Interviewer: The target is bacterial large ribosomal subunit protein bL9: MEVILLKNVANLGVLGDKVKVRSGYGRNYLVPSGFAVSATAENLEAFEARRAELERAAAEVQAAAEARKSLLDGIRLTIARKAGDEGRLFGSVGASDVAAAAVEAGYEVDKTEVRLSSGPFRTTGEYEIALHLYTDVDAVIKLDIIPEA

The starting binder is a nanobody: QVQLQESGGGLVQPGGSLRLSCAASGFTLSNYNMSWVRQAPEKGLEWVSTISNGIGLTYYKDSVKGRFTVSRDNAKNTLYLQMNSLKPEDAAQYYCARVNDDRPPYEDSEGALRGQGTQVTVSS

Predicted structure:
Amino acid sequence: MEVILLKNVANLGVLGDKVKVRSGYGRNYLVPSGFAVSATAENLEAFEARRAELERAAAEVQAAAEARKSLLDGIRLTIARKAGDEGRLFGSVGASDVAAAAVEAGYEVDKTEVRLSSGPFRTTGEYEIALHLYTDVDAVIKLDIIPEA
Amino acid sequence: QVQLQESGGGLVQPGGSLRLSCAASGFTLSNYNMSWVRQAPEKGLEWVSTISNGIGLTYYKDSVKGRFTVSRDNAKNTLYLQMNSLKPEDAAQYYCARVNDDRPPYEDSEGALRGQGTQVTVSS
Repeated sequence: MEVILLKNVANLGVLGDKVKVRSGYGRNYLVPSGFAVSATAENLEAFEARRAELERAAAEVQAAAEARKSLLDGIRLTIARKAGDEGRLFGSVGASDVAAAAVEAGYEVDKTEVRLSSGPFRTTGEYEIALHLYTDVDAVIKLDIIPEA
Repeated sequence: QVQLQESGGGLVQPGGSLRLSCAASGFTLSNYNMSWVRQAPEKGLEWVSTISNGIGLTYYKDSVKGRFTVSRDNAKNTLYLQMNSLKPEDAAQYYCARVNDDRPPYEDSEGALRGQGTQVTVSS
């Protein structure tokens, strides 16, 4: 199906692009998410009538995300957990734990923004974690997982 | 902590109206696309409506278009769904969901943010 993008979508296009996508991707992801509309003549006309407003709103969201990146980039968090031999954790440290540690340290972060490329951590150590703030806007933070005394 | 809490469900007769509320805490609601999804017994999650971040463009599933209105109050950080002309097929648990830019709003995953839901029952 063809759709009109209502925001920048990674690996697909930018706001205002008319792109062809698999119908399932359009109907079950892009449209319900508010990221696109079907590329009908009616929708194209409605989009062009509001293009300047959409572009301004997108720029404001982008700027807010960039500002959050500046505050979050390079911060260091510490999580203490029970660990056994060779630093093996009794459980794991996942996205929720990282978000909770960030909030406790005074930063505004939630679990849906935390990206753990290899899944939850299961050993003590020093890690780098990506926070996905917006399309093409990530912050990289450092996490120390240390044993509890 | 980031949370969503739905309220306003209840029992109504066919043709009746309800207004659902979704209170957001821990984030600014108007910075995200927000959706209403619903689940009838023994069925999957079904998308109902979306309001976009910023200027608040609204989108609706065809079966509710003209009957339901999604809106938000940025000062109260609250999302609403005004449901008019309710039909028995609208009976479901209704959830609000924050849309991630890399996942659909009805997907049940660690990255999904939805509340506990509010029950809408339509019977004569």

How does it sit on the target?

Designer: Every structure here, and every gain or loss in binding, is a computed estimate rather than a measurement. Numbering runs sequentially along each chain, not by an antibody scheme. The binder gathers around target residues 28 to 37, with CDR2 extending to the helix bearing target Arg50 and Leu54. CDR3 supplies salt bridges to target Asp110 and Arg115. Each step mutates the parent, the best design so far.

Interviewer: After Asp102Gln and Pro104Leu, does the binder hold the target more or less avidly?

Designer: Far less avidly, the prediction says. In the parent's CDR3, Asp102 pairs with target Arg115 and Pro104 rests on target Tyr29. The variant cannot be placed reliably. Losing the charge or the proline's rigidity could be responsible.

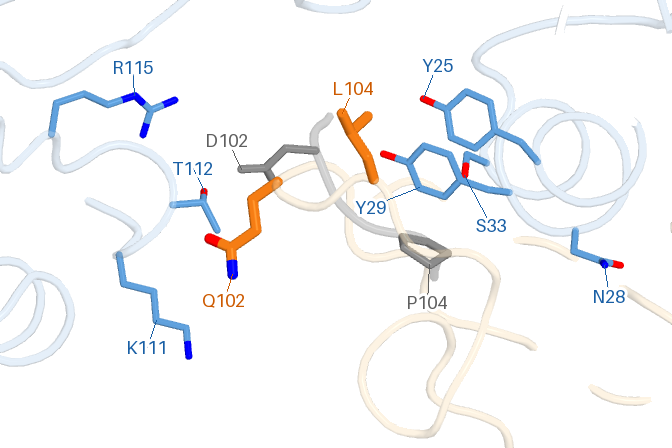
Asp102Gln and Pro104Leu near target Tyr29 and Arg115, with old side chains gray, new ones orange and target residues blue. Here and below, any dashes link polar atoms that lie close in one sampled model; the text goes by what most predictions agree on, which may be fewer bonds.

Interviewer: Consider Arg98Ser with Asp101Ser. Does that raise, lower or preserve binding?

Designer: It lowers predicted binding sharply. Binder Arg98 forms a salt bridge with target Asp110 and a hydrogen bond to target Thr112, while binder Asp101 hydrogen-bonds to target His132 and Thr135. Short, neutral serines probably cannot sustain that network, and no dependable arrangement emerges.

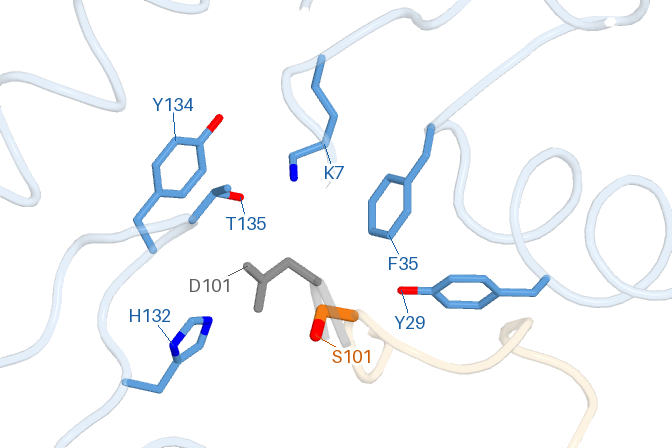
Asp101Ser, overlaid on the parent's pose, near target His132 and Thr135.

Interviewer: I'm curious whether Ile55Leu with Leu57Phe leaves the target bound more firmly.

Designer: Yes, far more firmly in the model, and this becomes the parent. Both original CDR2 residues lean on target Arg50 and Leu54. Leu55 stays there, while Phe57 lies against target Leu6 and Val37. Covering that hydrophobic patch with a ring plausibly helps, but neither mutation is tested alone, and contacts shift elsewhere too.

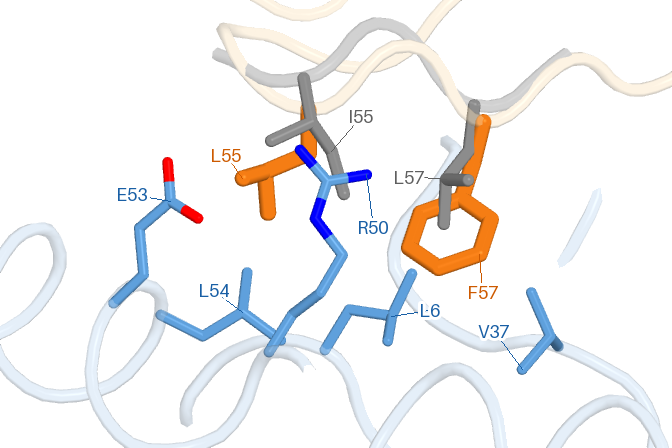
Ile55Leu and Leu57Phe near target Leu6, Val37, Arg50 and Leu54, with the old binder overlaid on the new pose.

Interviewer: Could Glu110Asp cost the binder some of its grip?

Designer: No, the predicted grip tightens, so the mutation is kept. Either side chain sits against target Gly94 and Ala95 and hydrogen-bonds to the latter's backbone; only glutamate also reaches target Pro120. The shorter aspartate may make that bond with less flexibility to surrender.

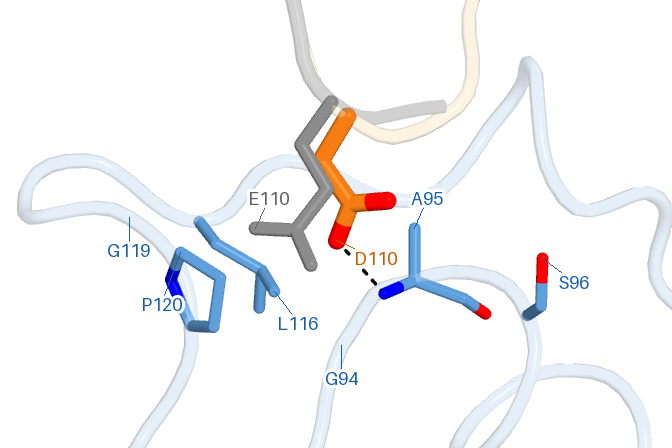
Glu110Asp beside target Gly94, Ala95 and Pro120.

Interviewer: Does Asp101His compromise recognition of the target?

Designer: Yes, predicted recognition suffers badly. In this parent, Asp101 forms a salt bridge with target Lys7, hydrogen-bonds to target His132 and Thr135, and touches target Tyr134. Histidine leaves the binder's position uncertain, suggesting that this site prefers a compact carboxylate to a bulkier, mostly neutral ring.

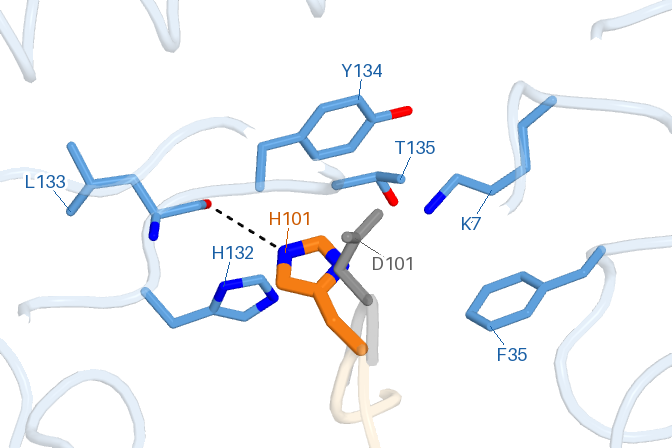
Asp101His among target Lys7, His132, Tyr134 and Thr135.

Interviewer: After Arg103Ile, is binding more or less avid?

Designer: Less avid, by the prediction. Binder Arg103 lies against target Arg115 despite their like charges, whereas isoleucine only grazes it. Binder Asp110 also loses its hold on target Gly94 and Ala95. Arginines can stack their flat ends, so the contact may outweigh the repulsion.

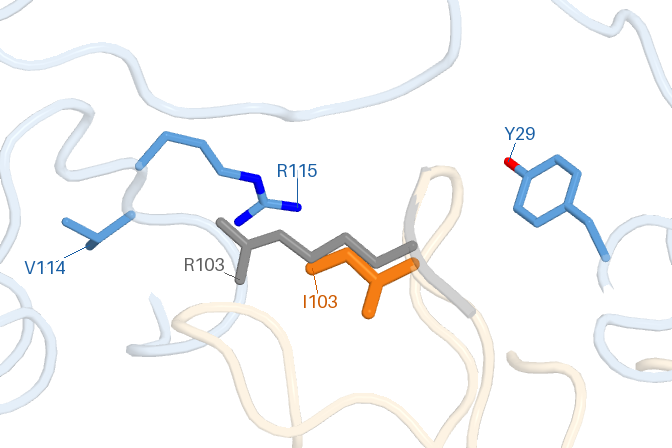
Arg103Ile near target Tyr29 and Arg115.

Interviewer: Take Asp101Leu with Tyr106Asn. Is binding raised, lowered or preserved?

Designer: Greatly lowered in the prediction, with no trustworthy placement. Leucine cannot reproduce Asp101's polar bonds to target Lys7, His132 and Thr135, and asparagine lacks the ring that binder Tyr106 lays against target Asn28 and Pro32. Either loss could matter.

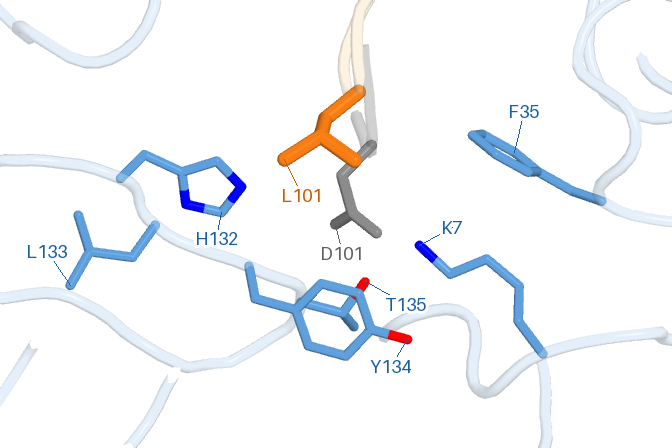
Asp101Leu near target Lys7, His132 and Thr135.

Interviewer: I wonder whether Ser52Asn holds the target more firmly than the parent does.

Designer: Yes, more firmly as modelled, and it is carried forward. In CDR2, Ser52 only brushes target Gly34, but asparagine hydrogen-bonds to that residue's backbone. Its longer side chain seems to span a gap that serine cannot, with no other contacts changing.

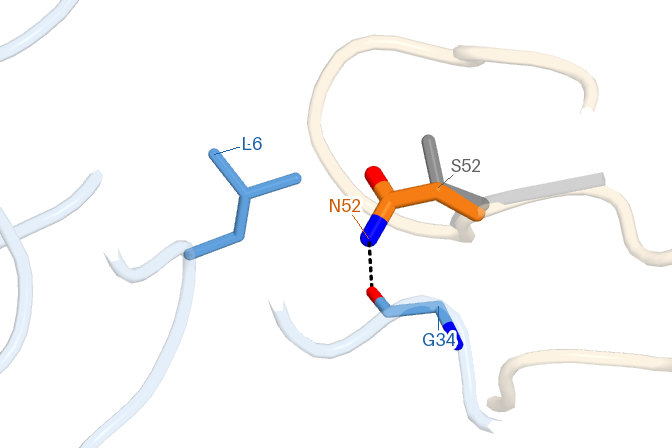
Ser52Asn beside target Leu6 and Gly34.

Interviewer: Could Tyr59Gly with Asp110Asn loosen the binder's grip?

Designer: Yes, the computed grip loosens greatly. Binder Tyr59 covers target Val31, Gly34 and Ala36 and bonds to the Ala36 backbone; glycine retains almost none of this. Binder Asn110 also loses aspartate's hydrogen bond to target Ala95. With both sites disturbed, this step cannot apportion the blame.

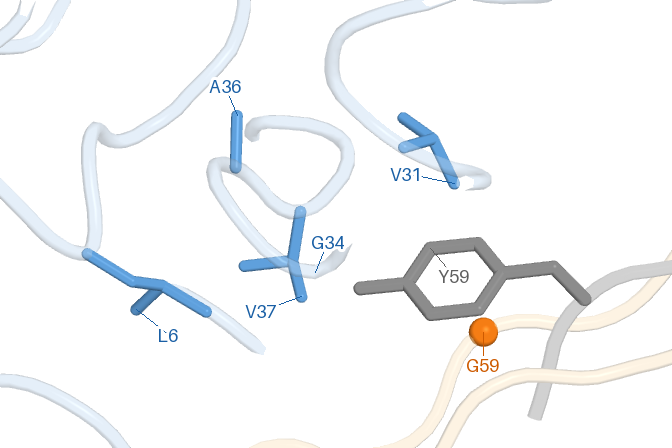
Tyr59Gly near target Val31, Gly34 and Ala36.

Interviewer: Does Arg103Val impair recognition?

Designer: Yes, predicted recognition is poorer. Valine makes no lasting contact where arginine meets target Arg115, and binder Asp110 again loses its bond to target Ala95. As with isoleucine, removing the like charge apparently fails to repay the lost contacts.

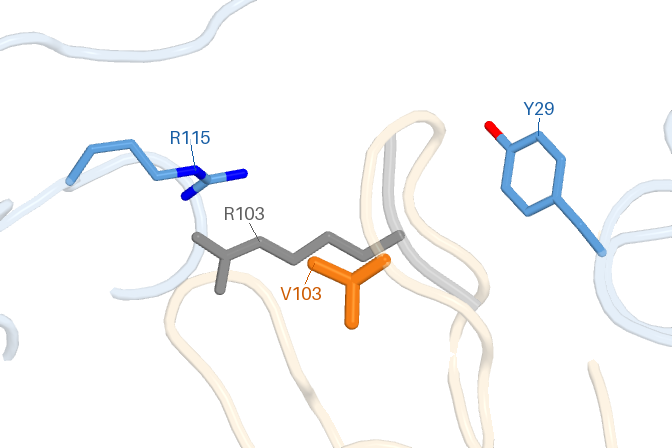
Arg103Val with target Tyr29 and Arg115.

Interviewer: With Tyr106Leu, does the nanobody bind more or less avidly?

Designer: Much less avidly, according to the model. Leucine still touches target Asn28 but loses tyrosine's hydrogen bond to that backbone and its contact with target Pro32. Hydrophobic bulk alone seems insufficient where tyrosine offers both a flat ring and a hydroxyl.

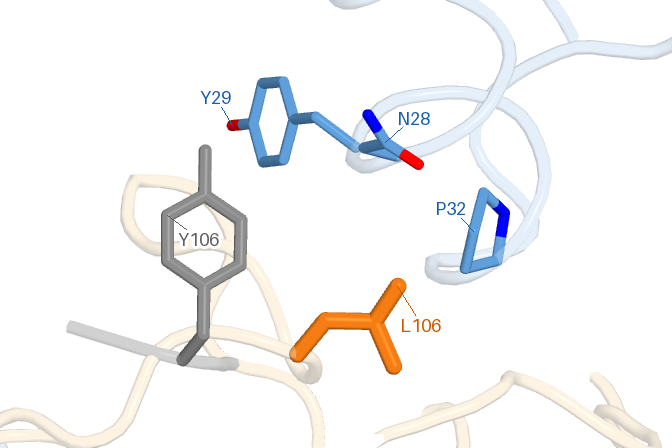
Tyr106Leu near target Asn28, Tyr29 and Pro32.

Interviewer: Consider Gly111Leu. Does binding rise, fall or hold?

Designer: Predicted binding falls steeply. Binder Gly111 only skims target Ala95, Lys111 and Thr112, and the variant has no reliable docking, so contacts explain little. Leucine may be too large here, or the loop may need glycine's backbone freedom.

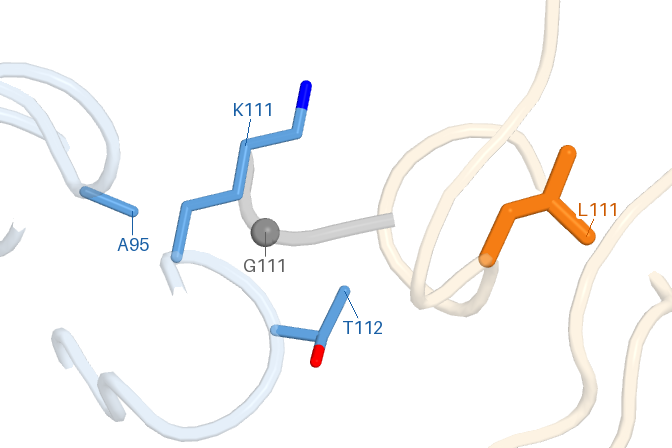
Gly111Leu, overlaid on the parent's pose, near target Ala95, Lys111 and Thr112.

Interviewer: I'm curious whether Tyr106Pro with Leu113Arg gives a firmer hold.

Designer: No, the expected hold is far weaker. Neither new residue keeps a stable target contact. Tyr106's interactions with target Asn28 and Pro32 vanish, as does Leu113's light touch on target Lys111 and Thr112. Binder Arg98 also loses its bonds to target Asp110 and Thr112, hinting at a wider disturbance of CDR3.

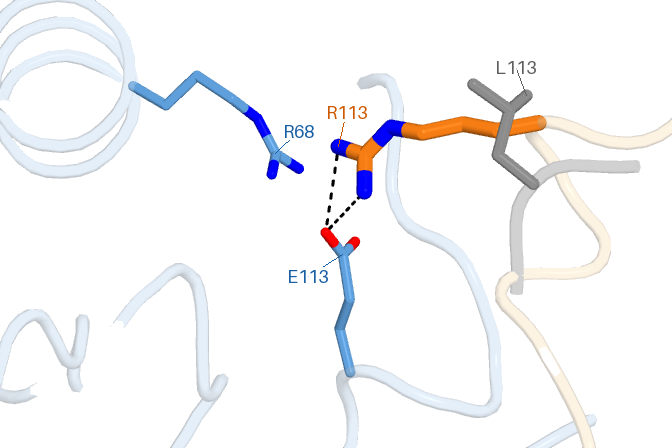
Leu113Arg with target Arg68 and Glu113, the old binder overlaid on the new pose.

Interviewer: Could Pro105Arg cost some grip?

Designer: Yes, a great deal of the predicted grip. Binder Pro105 nestles against target Pro32, which binder Trp47, Thr50 and Tyr106 also surround. The variant yields no convincing complex, perhaps because a long, charged side chain fits poorly into that close packing.

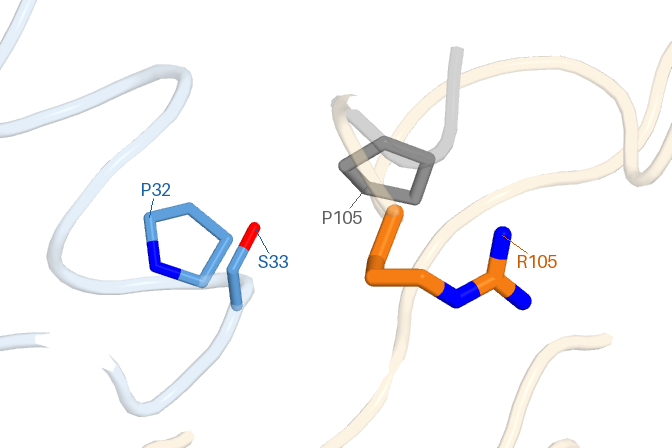
Pro105Arg beside target Pro32 and Ser33.

Interviewer: Does Asp102Leu compromise recognition?

Designer: Yes, severely in the prediction. Binder Asp102 pairs with target Arg115 and touches target His132; with leucine, the binding geometry is unresolved. Leucine branches similarly but is nonpolar, which points to the carboxylate as the important feature.

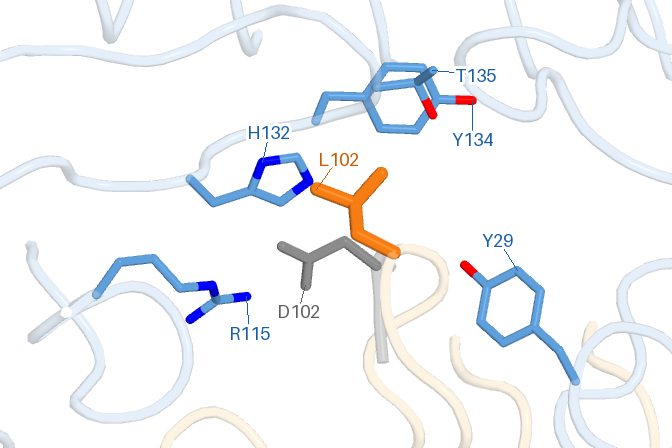
Asp102Leu, overlaid on the parent's pose, near target Arg115 and His132.

Interviewer: After Val99Ser and Asp102Gln, is the target bound more or less avidly?

Designer: Far less avidly, as computed, and without a settled orientation. Binder Val99 presses on target Ser33 and Phe35, a role that small, polar serine probably fills poorly. Glutamine cannot keep Asp102's salt bridge to target Arg115. That fits the other mutations at 102, but leaves Val99's own importance uncertain.

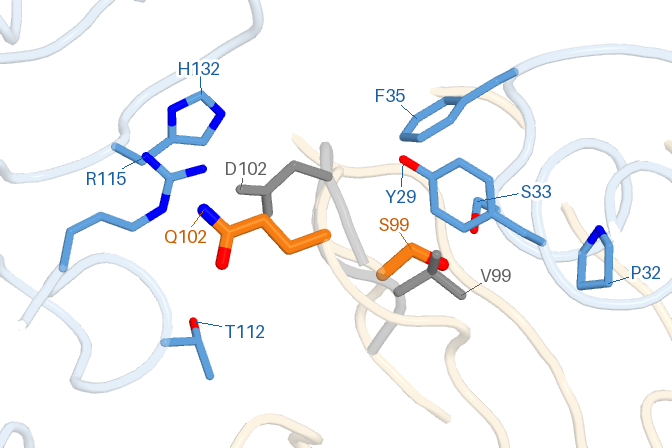
Val99Ser and Asp102Gln near target Ser33, Phe35 and Arg115.

Interviewer: Take Tyr59Gly alone. Does it raise, lower or preserve binding?

Designer: It lowers modelled binding drastically. Tyrosine's packing across target Val31, Gly34 and Ala36 dwindles to a faint touch on Val31, and its hydrogen bond goes. Farther away, binder Asp101 loses its salt bridge to target Lys7. This mutation is therefore damaging even without Asp110Asn.

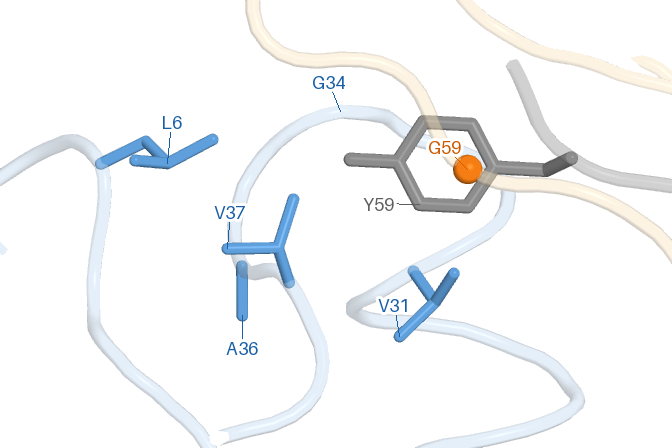
Tyr59Gly with target Leu6, Val31, Gly34 and Ala36.

Interviewer: I wonder whether Leu113Pro leaves the target more firmly bound.

Designer: No, far less firmly in the prediction. Binder Leu113 scarcely meets target Lys111 and Thr112, so losing that touch hardly explains the drop. Proline may distort the base of CDR3, which would fit binder Arg98 losing its hydrogen bond to target Thr112.

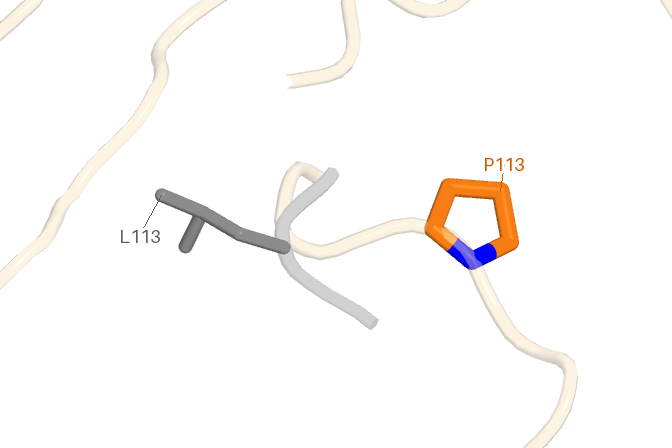
Leu113Pro, with the old binder overlaid on the new pose.

Interviewer: Which design is best overall?

Designer: The one carrying Ser52Asn, Ile55Leu, Leu57Phe and Glu110Asp. It is predicted to bind far better than the start, with a confidently modelled interface. Its sequence is: QVQLQESGGGLVQPGGSLRLSCAASGFTLSNYNMSWVRQAPEKGLEWVSTINNGLGFTYYKDSVKGRFTVSRDNAKNTLYLQMNSLKPEDAAQYYCARVNDDRPPYEDSDGALRGQGTQVTVSS

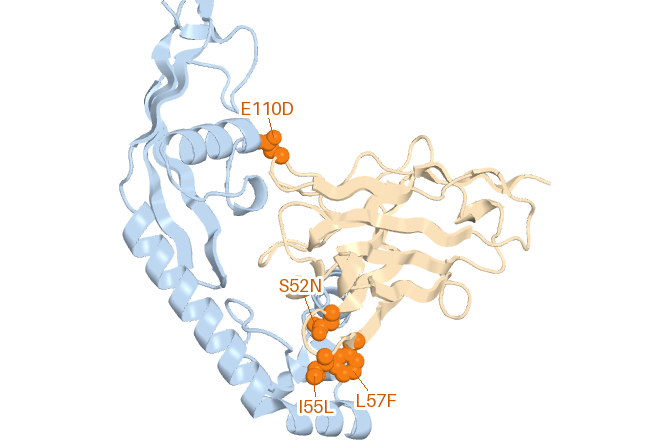
The whole final complex, target pale blue and binder pale orange, with side chains that differ from the start as orange spheres.

Interviewer: What does this target want from a binder?

Designer: The predictions favor close packing and backbone hydrogen bonds along target residues 28 to 37. The binder supplies these through tyrosines at 59 and 106, proline at 105 and asparagine at 52. Alongside them, binder Leu55 and Phe57 are favored as a pair, covering the target's helix around Arg50 and its Leu6 and Val37 patch.

In CDR3, they favor aspartates: 101 for target Lys7, His132 and Thr135, 102 for target Arg115, and 110 for the backbone of target Ala95. Binder Arg98, Val99 and Pro104 look worth keeping, though they change only in paired mutations.

They disfavor replacing the acids at 101 or 102, stripping either tyrosine of its ring, or swapping binder Arg103 for a branched hydrophobic residue merely because a like charge is near. They also argue against leucine at binder position 111 and proline at 113, where residues that hardly touch the target may still shape the loop that does.